User: The target is competence protein TfoX from Pararhodobacter marinus.

Target sequence: MASSAETVAFMREQLSGAGMVEAKRMFGEWGLYLDGKFIGVICDDTLYLKDLPGARAAFPEAETAPPYPGAKPALVASPLLDEPERLCRVARAVWDDLPVPRPKTPRKKP

Starting nanobody, numbered sequentially along the chain: QVQLQESGGGLVQPGGSLRLSCAASGRLFRIYPVSWFRQAPGKEREFVAVAEWGFGLRFYADSVQGRFTVSRDDAKNTVYLQMNSLKPEDTAVYYCAIDMVTRSGEFVTYWGQGTQVTVSS

The two are predicted to dock like this:
Amino acid sequence: MASSAETVAFMREQLSGAGMVEAKRMFGEWGLYLDGKFIGVICDDTLYLKDLPGARAAFPEAETAPPYPGAKPALVASPLLDEPERLCRVARAVWDDLPVPRPKTPRKKP
Amino acid sequence: QVQLQESGGGLVQPGGSLRLSCAASGRLFRIYPVSWFRQAPGKEREFVAVAEWGFGLRFYADSVQGRFTVSRDDAKNTVYLQMNSLKPEDTAVYYCAIDMVTRSGEFVTYWGQGTQVTVSS
């Protein structure tokens, strides 16, 4: 069962304190972006965030589970939906641990 | 600016195999899911597969499930599409793509130039 648009909208609302949150449908489920970086997925009405060191430190009691069979275990963040300030801190910690895209090659590029 | 480059296409007989590569500028594949699409003449571009590093996401269109596998080489910043048991209906131009979000919150898809795969006797 895919995640409902209403559930996705609620999760975006609870994350809105972290920055600009956008969601995009990805073959029955949803990919989640914060300030331009892919940070999580929403599968079967469950919010998953990337299991990176900063997020793990901010949410050490998190359960981990693969969002679907064959995926790497991720932080199950749905318990934090009722605690939006903490949810936002964890999401921000994921963002902080992701690299920034390299912007360009050296000067004189046509 | 995002630059994507596909390679590895060619002519192959039915039942054969090919491996496509998608190379990117920067460390984009550490951040974003990478999708493969294909477009046959006279048809709309269709989804083939997606891979994502952080979750180990791999998702395939039904038509290629079990025959195609995505993988990556992080040191080379390259994603691969291994295509086995190729059929004439797999003939298409294959593209890799990344979805990014603008400062205004709009999704923009960046496409490579494409690589031709032809499956014919």

Reply: All structures and effects here are computed predictions, and none is confirmed by experiment.

User: Does the double swap I31Y and P33Y improve affinity?

Reply: No, predicted affinity drops sharply. In the parent sequence, CDR1's Ile31 rests against the target's Lys37, Pro99 and Pro101, while the binder's Pro33 meets target Met26 and Phe38. Two tyrosines may crowd these surfaces, but the mutant has no reliable pose, and neither swap can be blamed alone.

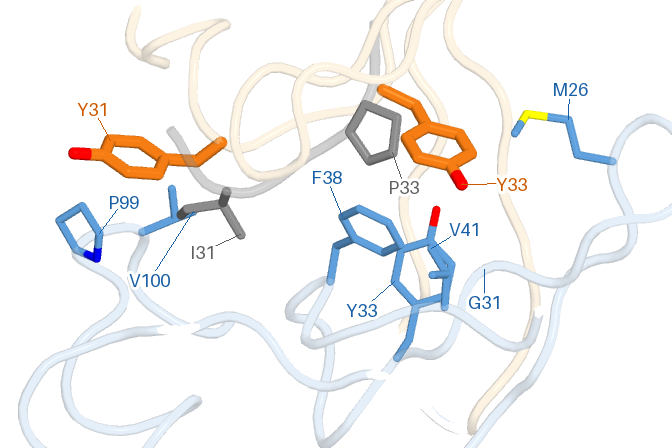
I31Y and P33Y near target Met26, Phe38 and Pro99, with old side chains gray, new ones orange and target residues blue. In every panel, a dashed line is a polar contact in that particular model; the text counts only contacts that most of the models share.

User: Is F55P enhancing, neutral or detrimental?

Reply: Strongly detrimental to predicted binding. CDR2's Phe55 nestles among target residues including Phe38, Val41, Leu49 and Ala74, and forms a backbone hydrogen bond with target Lys72. Proline lacks both the aromatic bulk and a backbone NH, which may explain why no dependable pose emerges.

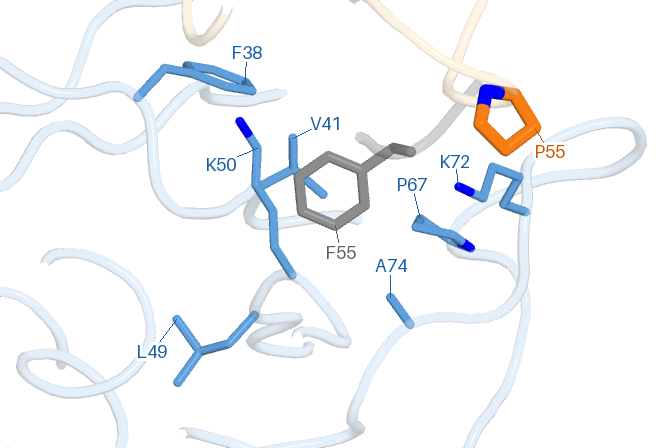
F55P overlaid on the parent's pose, near target Phe38, Val41 and Lys72.

User: Is Y32S with F55R a gain or a loss?

Reply: Seemingly a large loss in modelled binding. The binder's Tyr32 lies against target Tyr33 and Gly36, hydrogen bonding to the latter's backbone. Serine offers much less surface, and arginine brings charge to Phe55's largely hydrophobic pocket. Either could hurt, and the mutant's placement is too uncertain to say more.

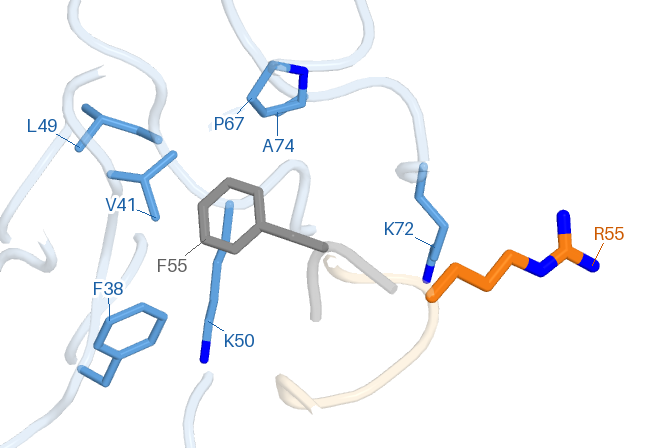
F55R overlaid on the parent's pose, near target Phe38, Val41 and Leu49.

User: Do G54Q and F107I together raise, lower or preserve binding?

Reply: They lower predicted binding greatly. CDR2's Gly54 only grazes target Lys50 and Lys72, whereas CDR3's Phe107 covers target Glu22, Ala23, Lys24 and Tyr33. Branched isoleucine may be a poor substitute for that flat ring, though the swaps are not separated and the pose is unreliable.

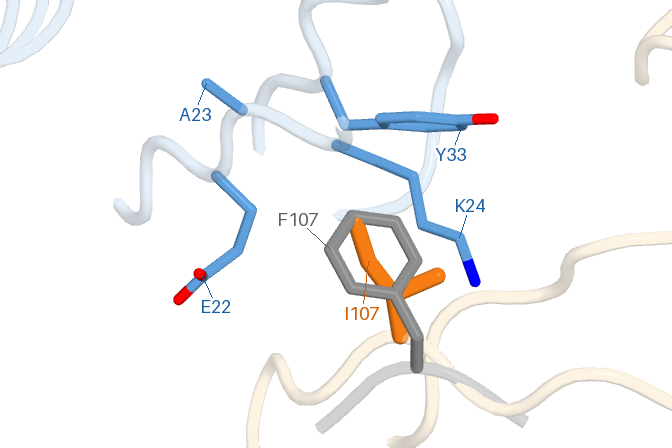
F107I beside target Glu22, Ala23, Lys24 and Tyr33.

User: What's the likely effect of G54P?

Reply: Likely a large loss in binding. Proline makes fuller contact with target Lys50 than glycine does, but the binder's Phe55 loses target Ile39 and its Arg27 loses target Pro99. The rigid ring probably distorts the loop that positions Phe55.

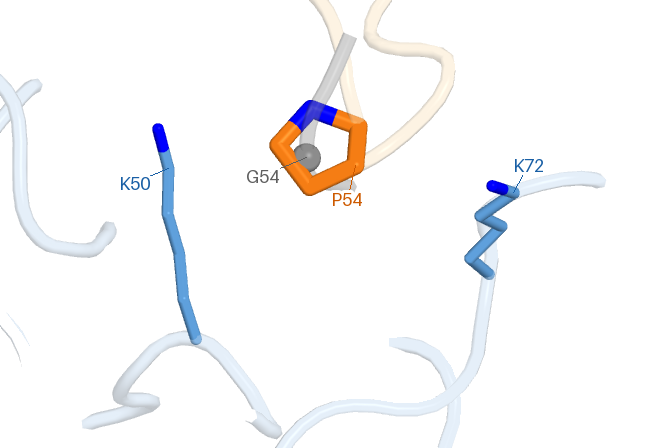
G54P beside target Lys50 and Lys72.

User: Does L28P improve affinity?

Reply: No, predicted affinity drops. CDR1's Leu28 brushes target Pro101, while proline holds no lasting contact. The binder's Arg27 and Ile31 also lose target Pro99 and Lys37 respectively, suggesting that the loop is reshaped.

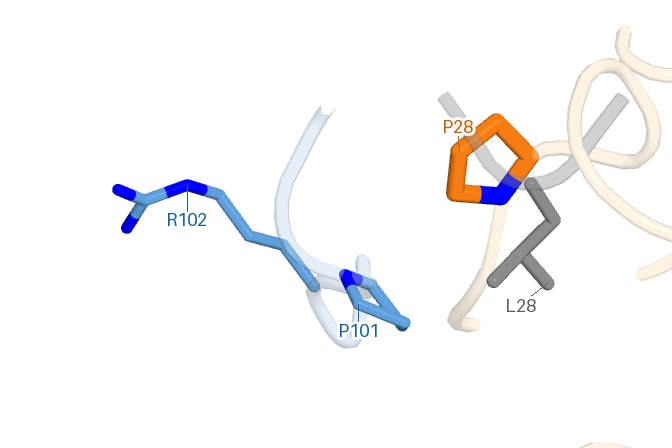
L28P near target Pro101 and Arg102.

User: How would you classify T109L?

Reply: Detrimental, by the prediction. CDR3's Thr109 lies just within reach of target Lys24, and leucine finds no consistent partner. So small a change in contacts does not explain the loss.

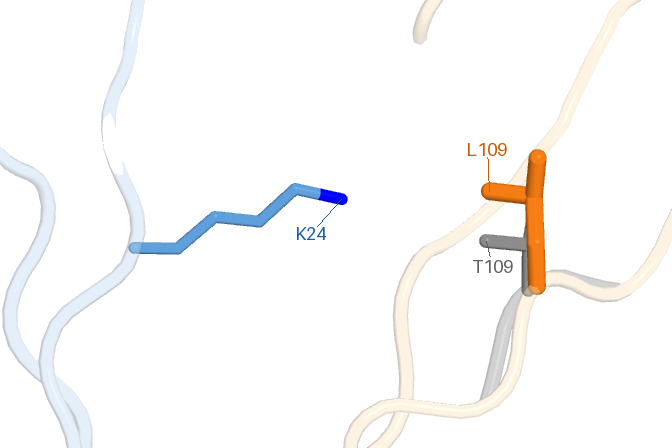
T109L near target Lys24.

User: Is V101L a gain or a loss?

Reply: Seemingly a loss in computed binding. CDR3's Val101 sits against target Tyr33, but leucine meets target Glu22 instead, and the binder's Ile31 loses target Lys37. The longer side chain apparently trades an aromatic neighbor for a less suitable charged one.

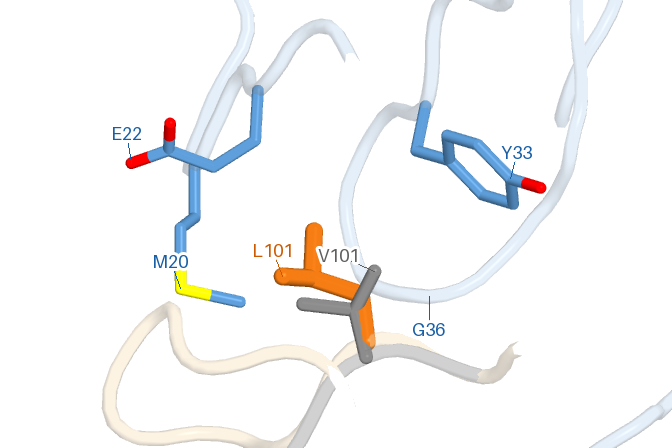
V101L near target Glu22 and Tyr33.

User: Does F107L raise, lower or preserve binding?

Reply: It lowers predicted binding greatly. Leucine keeps target Glu22, Lys24 and Tyr33 but misses Ala23, and the binder's Arg27 leaves target Pro99. With this swap isolated, the patch appears to need phenylalanine's broad ring rather than hydrophobicity alone.

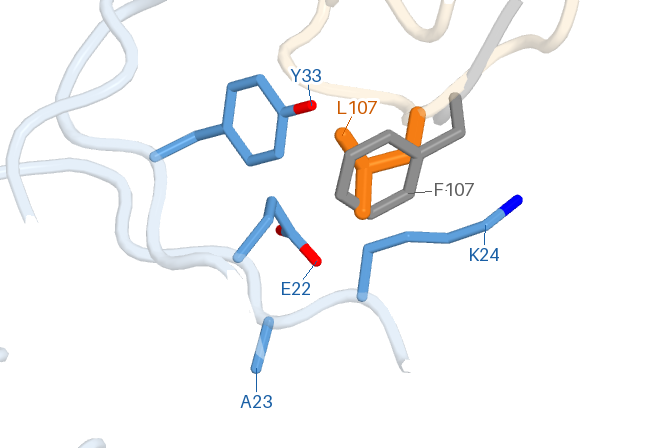
F107L beside target Glu22, Ala23, Lys24 and Tyr33.

User: What's the likely effect of R27Q with L28F?

Reply: Likely a gain in binding, so this mutant becomes the parent sequence. In CDR1, Gln27 keeps arginine's contact with target Pro99, Phe28 settles against target Pro101, which leucine only skims, and Tyr32 gains target Lys37. Aromatic rings pair well with proline, and shedding a positive charge may suit this basic stretch of the target, but the credit cannot be divided.

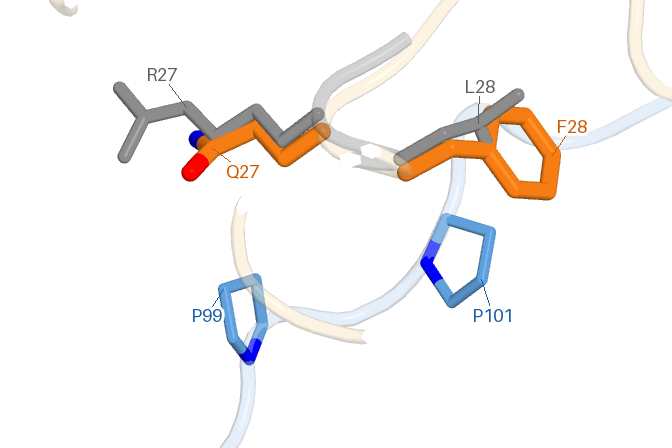
R27Q and L28F beside target Pro99 and Pro101.

User: Do Q27F and D99E improve affinity?

Reply: No, modelled affinity falls. The binder's Phe27 meets target Pro101 instead of Pro99. In CDR3, Glu99 retains aspartate's salt bridge to target Lys24 but not its close packing. The binder's Arg30 loses target Pro99, and its Ile31 loses target Lys37 and a backbone hydrogen bond to Lys50. Either swap could be responsible.

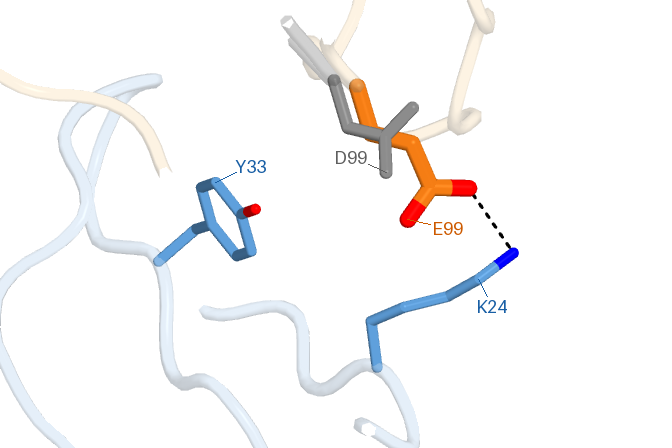
D99E near target Lys24 and Tyr33.

User: Is G54D enhancing, neutral or detrimental?

Reply: Enhancing in the prediction, and it joins the parent sequence. Where glycine hardly reaches the target, Asp54 lies against target Lys50 and forms a salt bridge with it, while the binder's Tyr32 gains target Phe38. Proline also touches that lysine, so the benefit probably comes from complementary charge without a ring constraining the backbone.

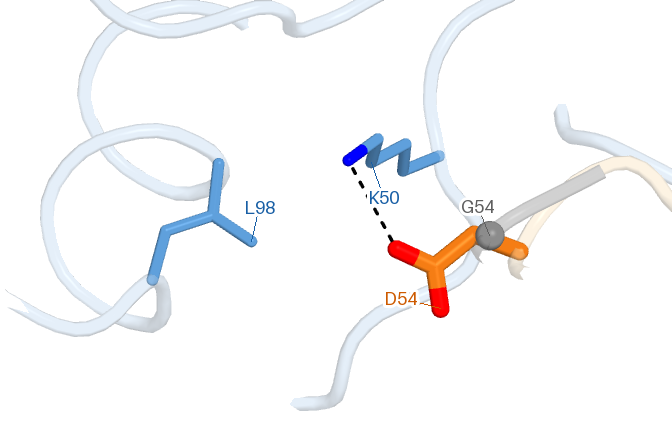
G54D near target Lys50 and Leu98.

User: Is I31F with Y32Q a gain or a loss?

Reply: Seemingly a heavy loss in predicted binding. Of isoleucine's target partners, Phe31 keeps only Pro99. Gln32 hydrogen bonds to the backbone of target Gly36 and Phe38 but gives up tyrosine's extensive packing. The binder shifts, making new contacts with target Met26 and Tyr33 while breaking its Glu52 salt bridge to target Lys50. Together the swaps appear to spoil CDR1's fit.

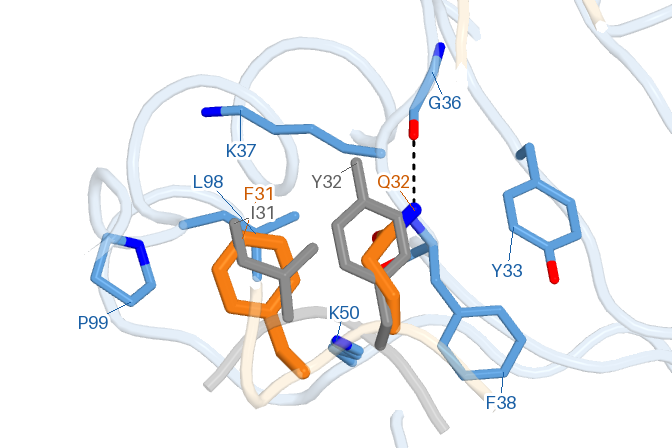
I31F and Y32Q near target Tyr33, Gly36, Phe38 and Pro99.

User: Does R30P raise, lower or preserve binding?

Reply: It lowers computed binding substantially. CDR1's Arg30 leans on target Pro99, whereas proline merely grazes target Lys50. The binder's Gln27 and Phe28 also lose target Pro99 and Arg102 respectively, so arginine may help hold this loop in place.

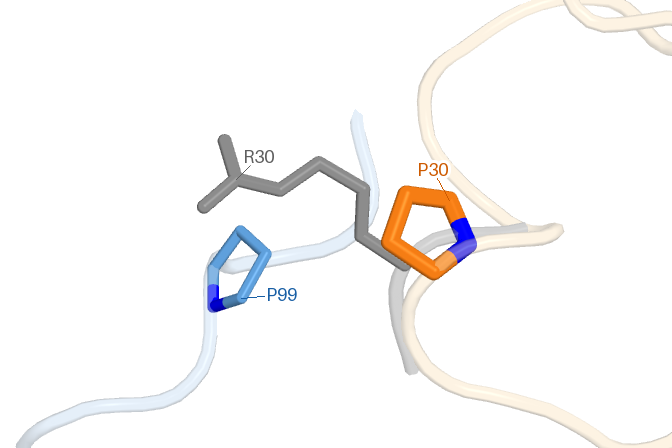
R30P near target Pro99.

User: What's the likely effect of S104G?

Reply: Likely no real change in binding, and the parent sequence stays. Serine and glycine at this CDR3 position both only skim target Met20, so the hydroxyl seems to contribute little.

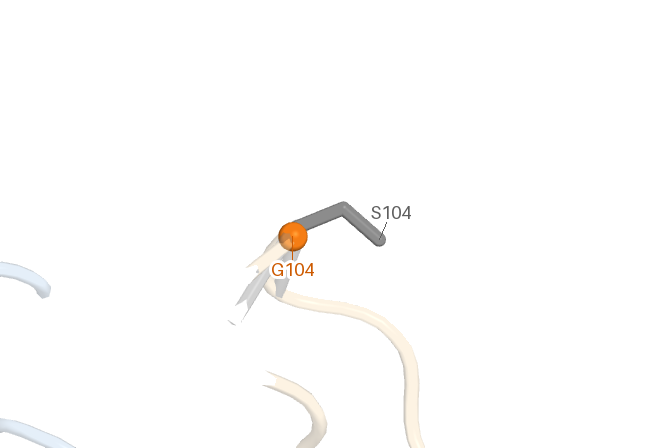
S104G, with no target residue close enough to be drawn.

User: Do R30L and L57Y improve affinity?

Reply: No, predicted affinity drops steeply. CDR2's Tyr57 keeps leucine's contact with target Tyr68, but the binder's Leu30 leaves target Pro99. Its Gln27 and Phe28 lose the same contacts as with R30P, and its Ile31 loses the hydrogen bond to target Lys50. That resemblance points toward position 30 without clearing Tyr57.

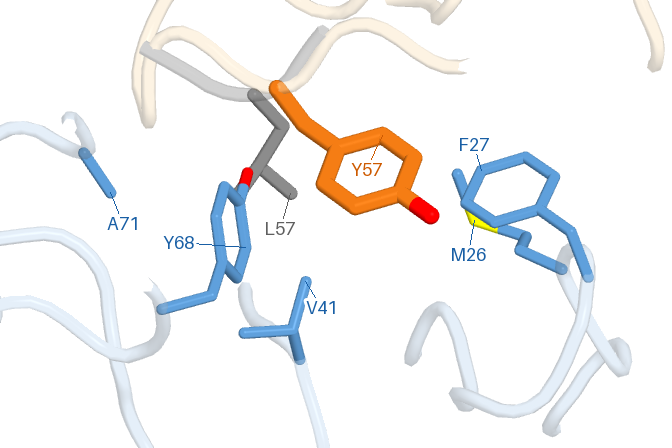
L57Y near target Phe27, Val41 and Tyr68.

User: How would you classify L57I?

Reply: Enhancing for predicted binding, and the swap is kept. Isoleucine rests on target Tyr68 just as leucine does. Elsewhere, the binder's Ile31 gains target Leu98, its Phe55 regains target Ile39, and its Arg58 recovers a backbone hydrogen bond to target Tyr68, though its Tyr32 loses target Pro101. Branching closer to the backbone may steady CDR2.

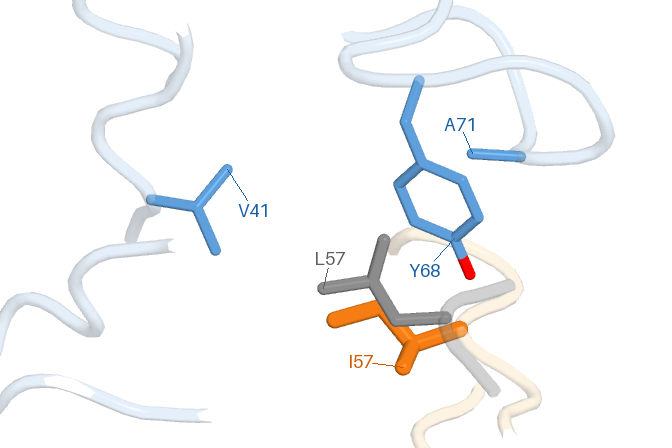
L57I near target Val41, Tyr68 and Ala71.

User: Which design is best overall?

Reply: The one carrying R27Q, L28F, G54D and L57I. It has a confidently modelled interface and is predicted to bind far better than the start.

Final sequence: QVQLQESGGGLVQPGGSLRLSCAASGQFFRIYPVSWFRQAPGKEREFVAVAEWDFGIRFYADSVQGRFTVSRDDAKNTVYLQMNSLKPEDTAVYYCAIDMVTRSGEFVTYWGQGTQVTVSS

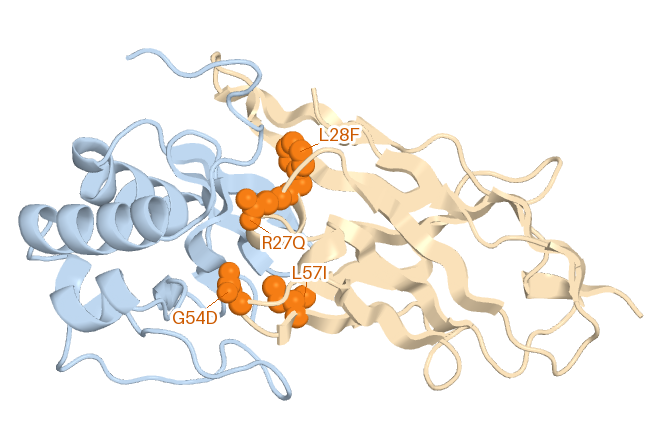
The final complex, with the target pale blue, the binder pale orange and side chains that differ from the start as orange spheres.

User: What does this target want from a binder?

Reply: The predictions favor phenylalanine at binder position 55, filling the pocket around target Phe38, Val41 and Leu49, and another at 107, covering target Glu22 through Lys24 and Tyr33. They favor acidic side chains at binder positions 52 and 54 facing target Lys50, and retain Asp99 by target Lys24. Compact, branched residues suit binder positions 57 and 101, against target Tyr68 and Tyr33 respectively.

In CDR1, they favor Gln27 and Phe28 together, plus Arg30 and Ile31, along the target's Pro99 to Arg102 stretch, with the binder's Tyr32 and Pro33 by target Phe38. They disfavor proline at binder positions 28, 30, 54 and 55, and leucine at 101, 107 and 109. Bulkier residues at 31 and 33 and smaller ones at 32 also look risky, though those appear only in paired swaps.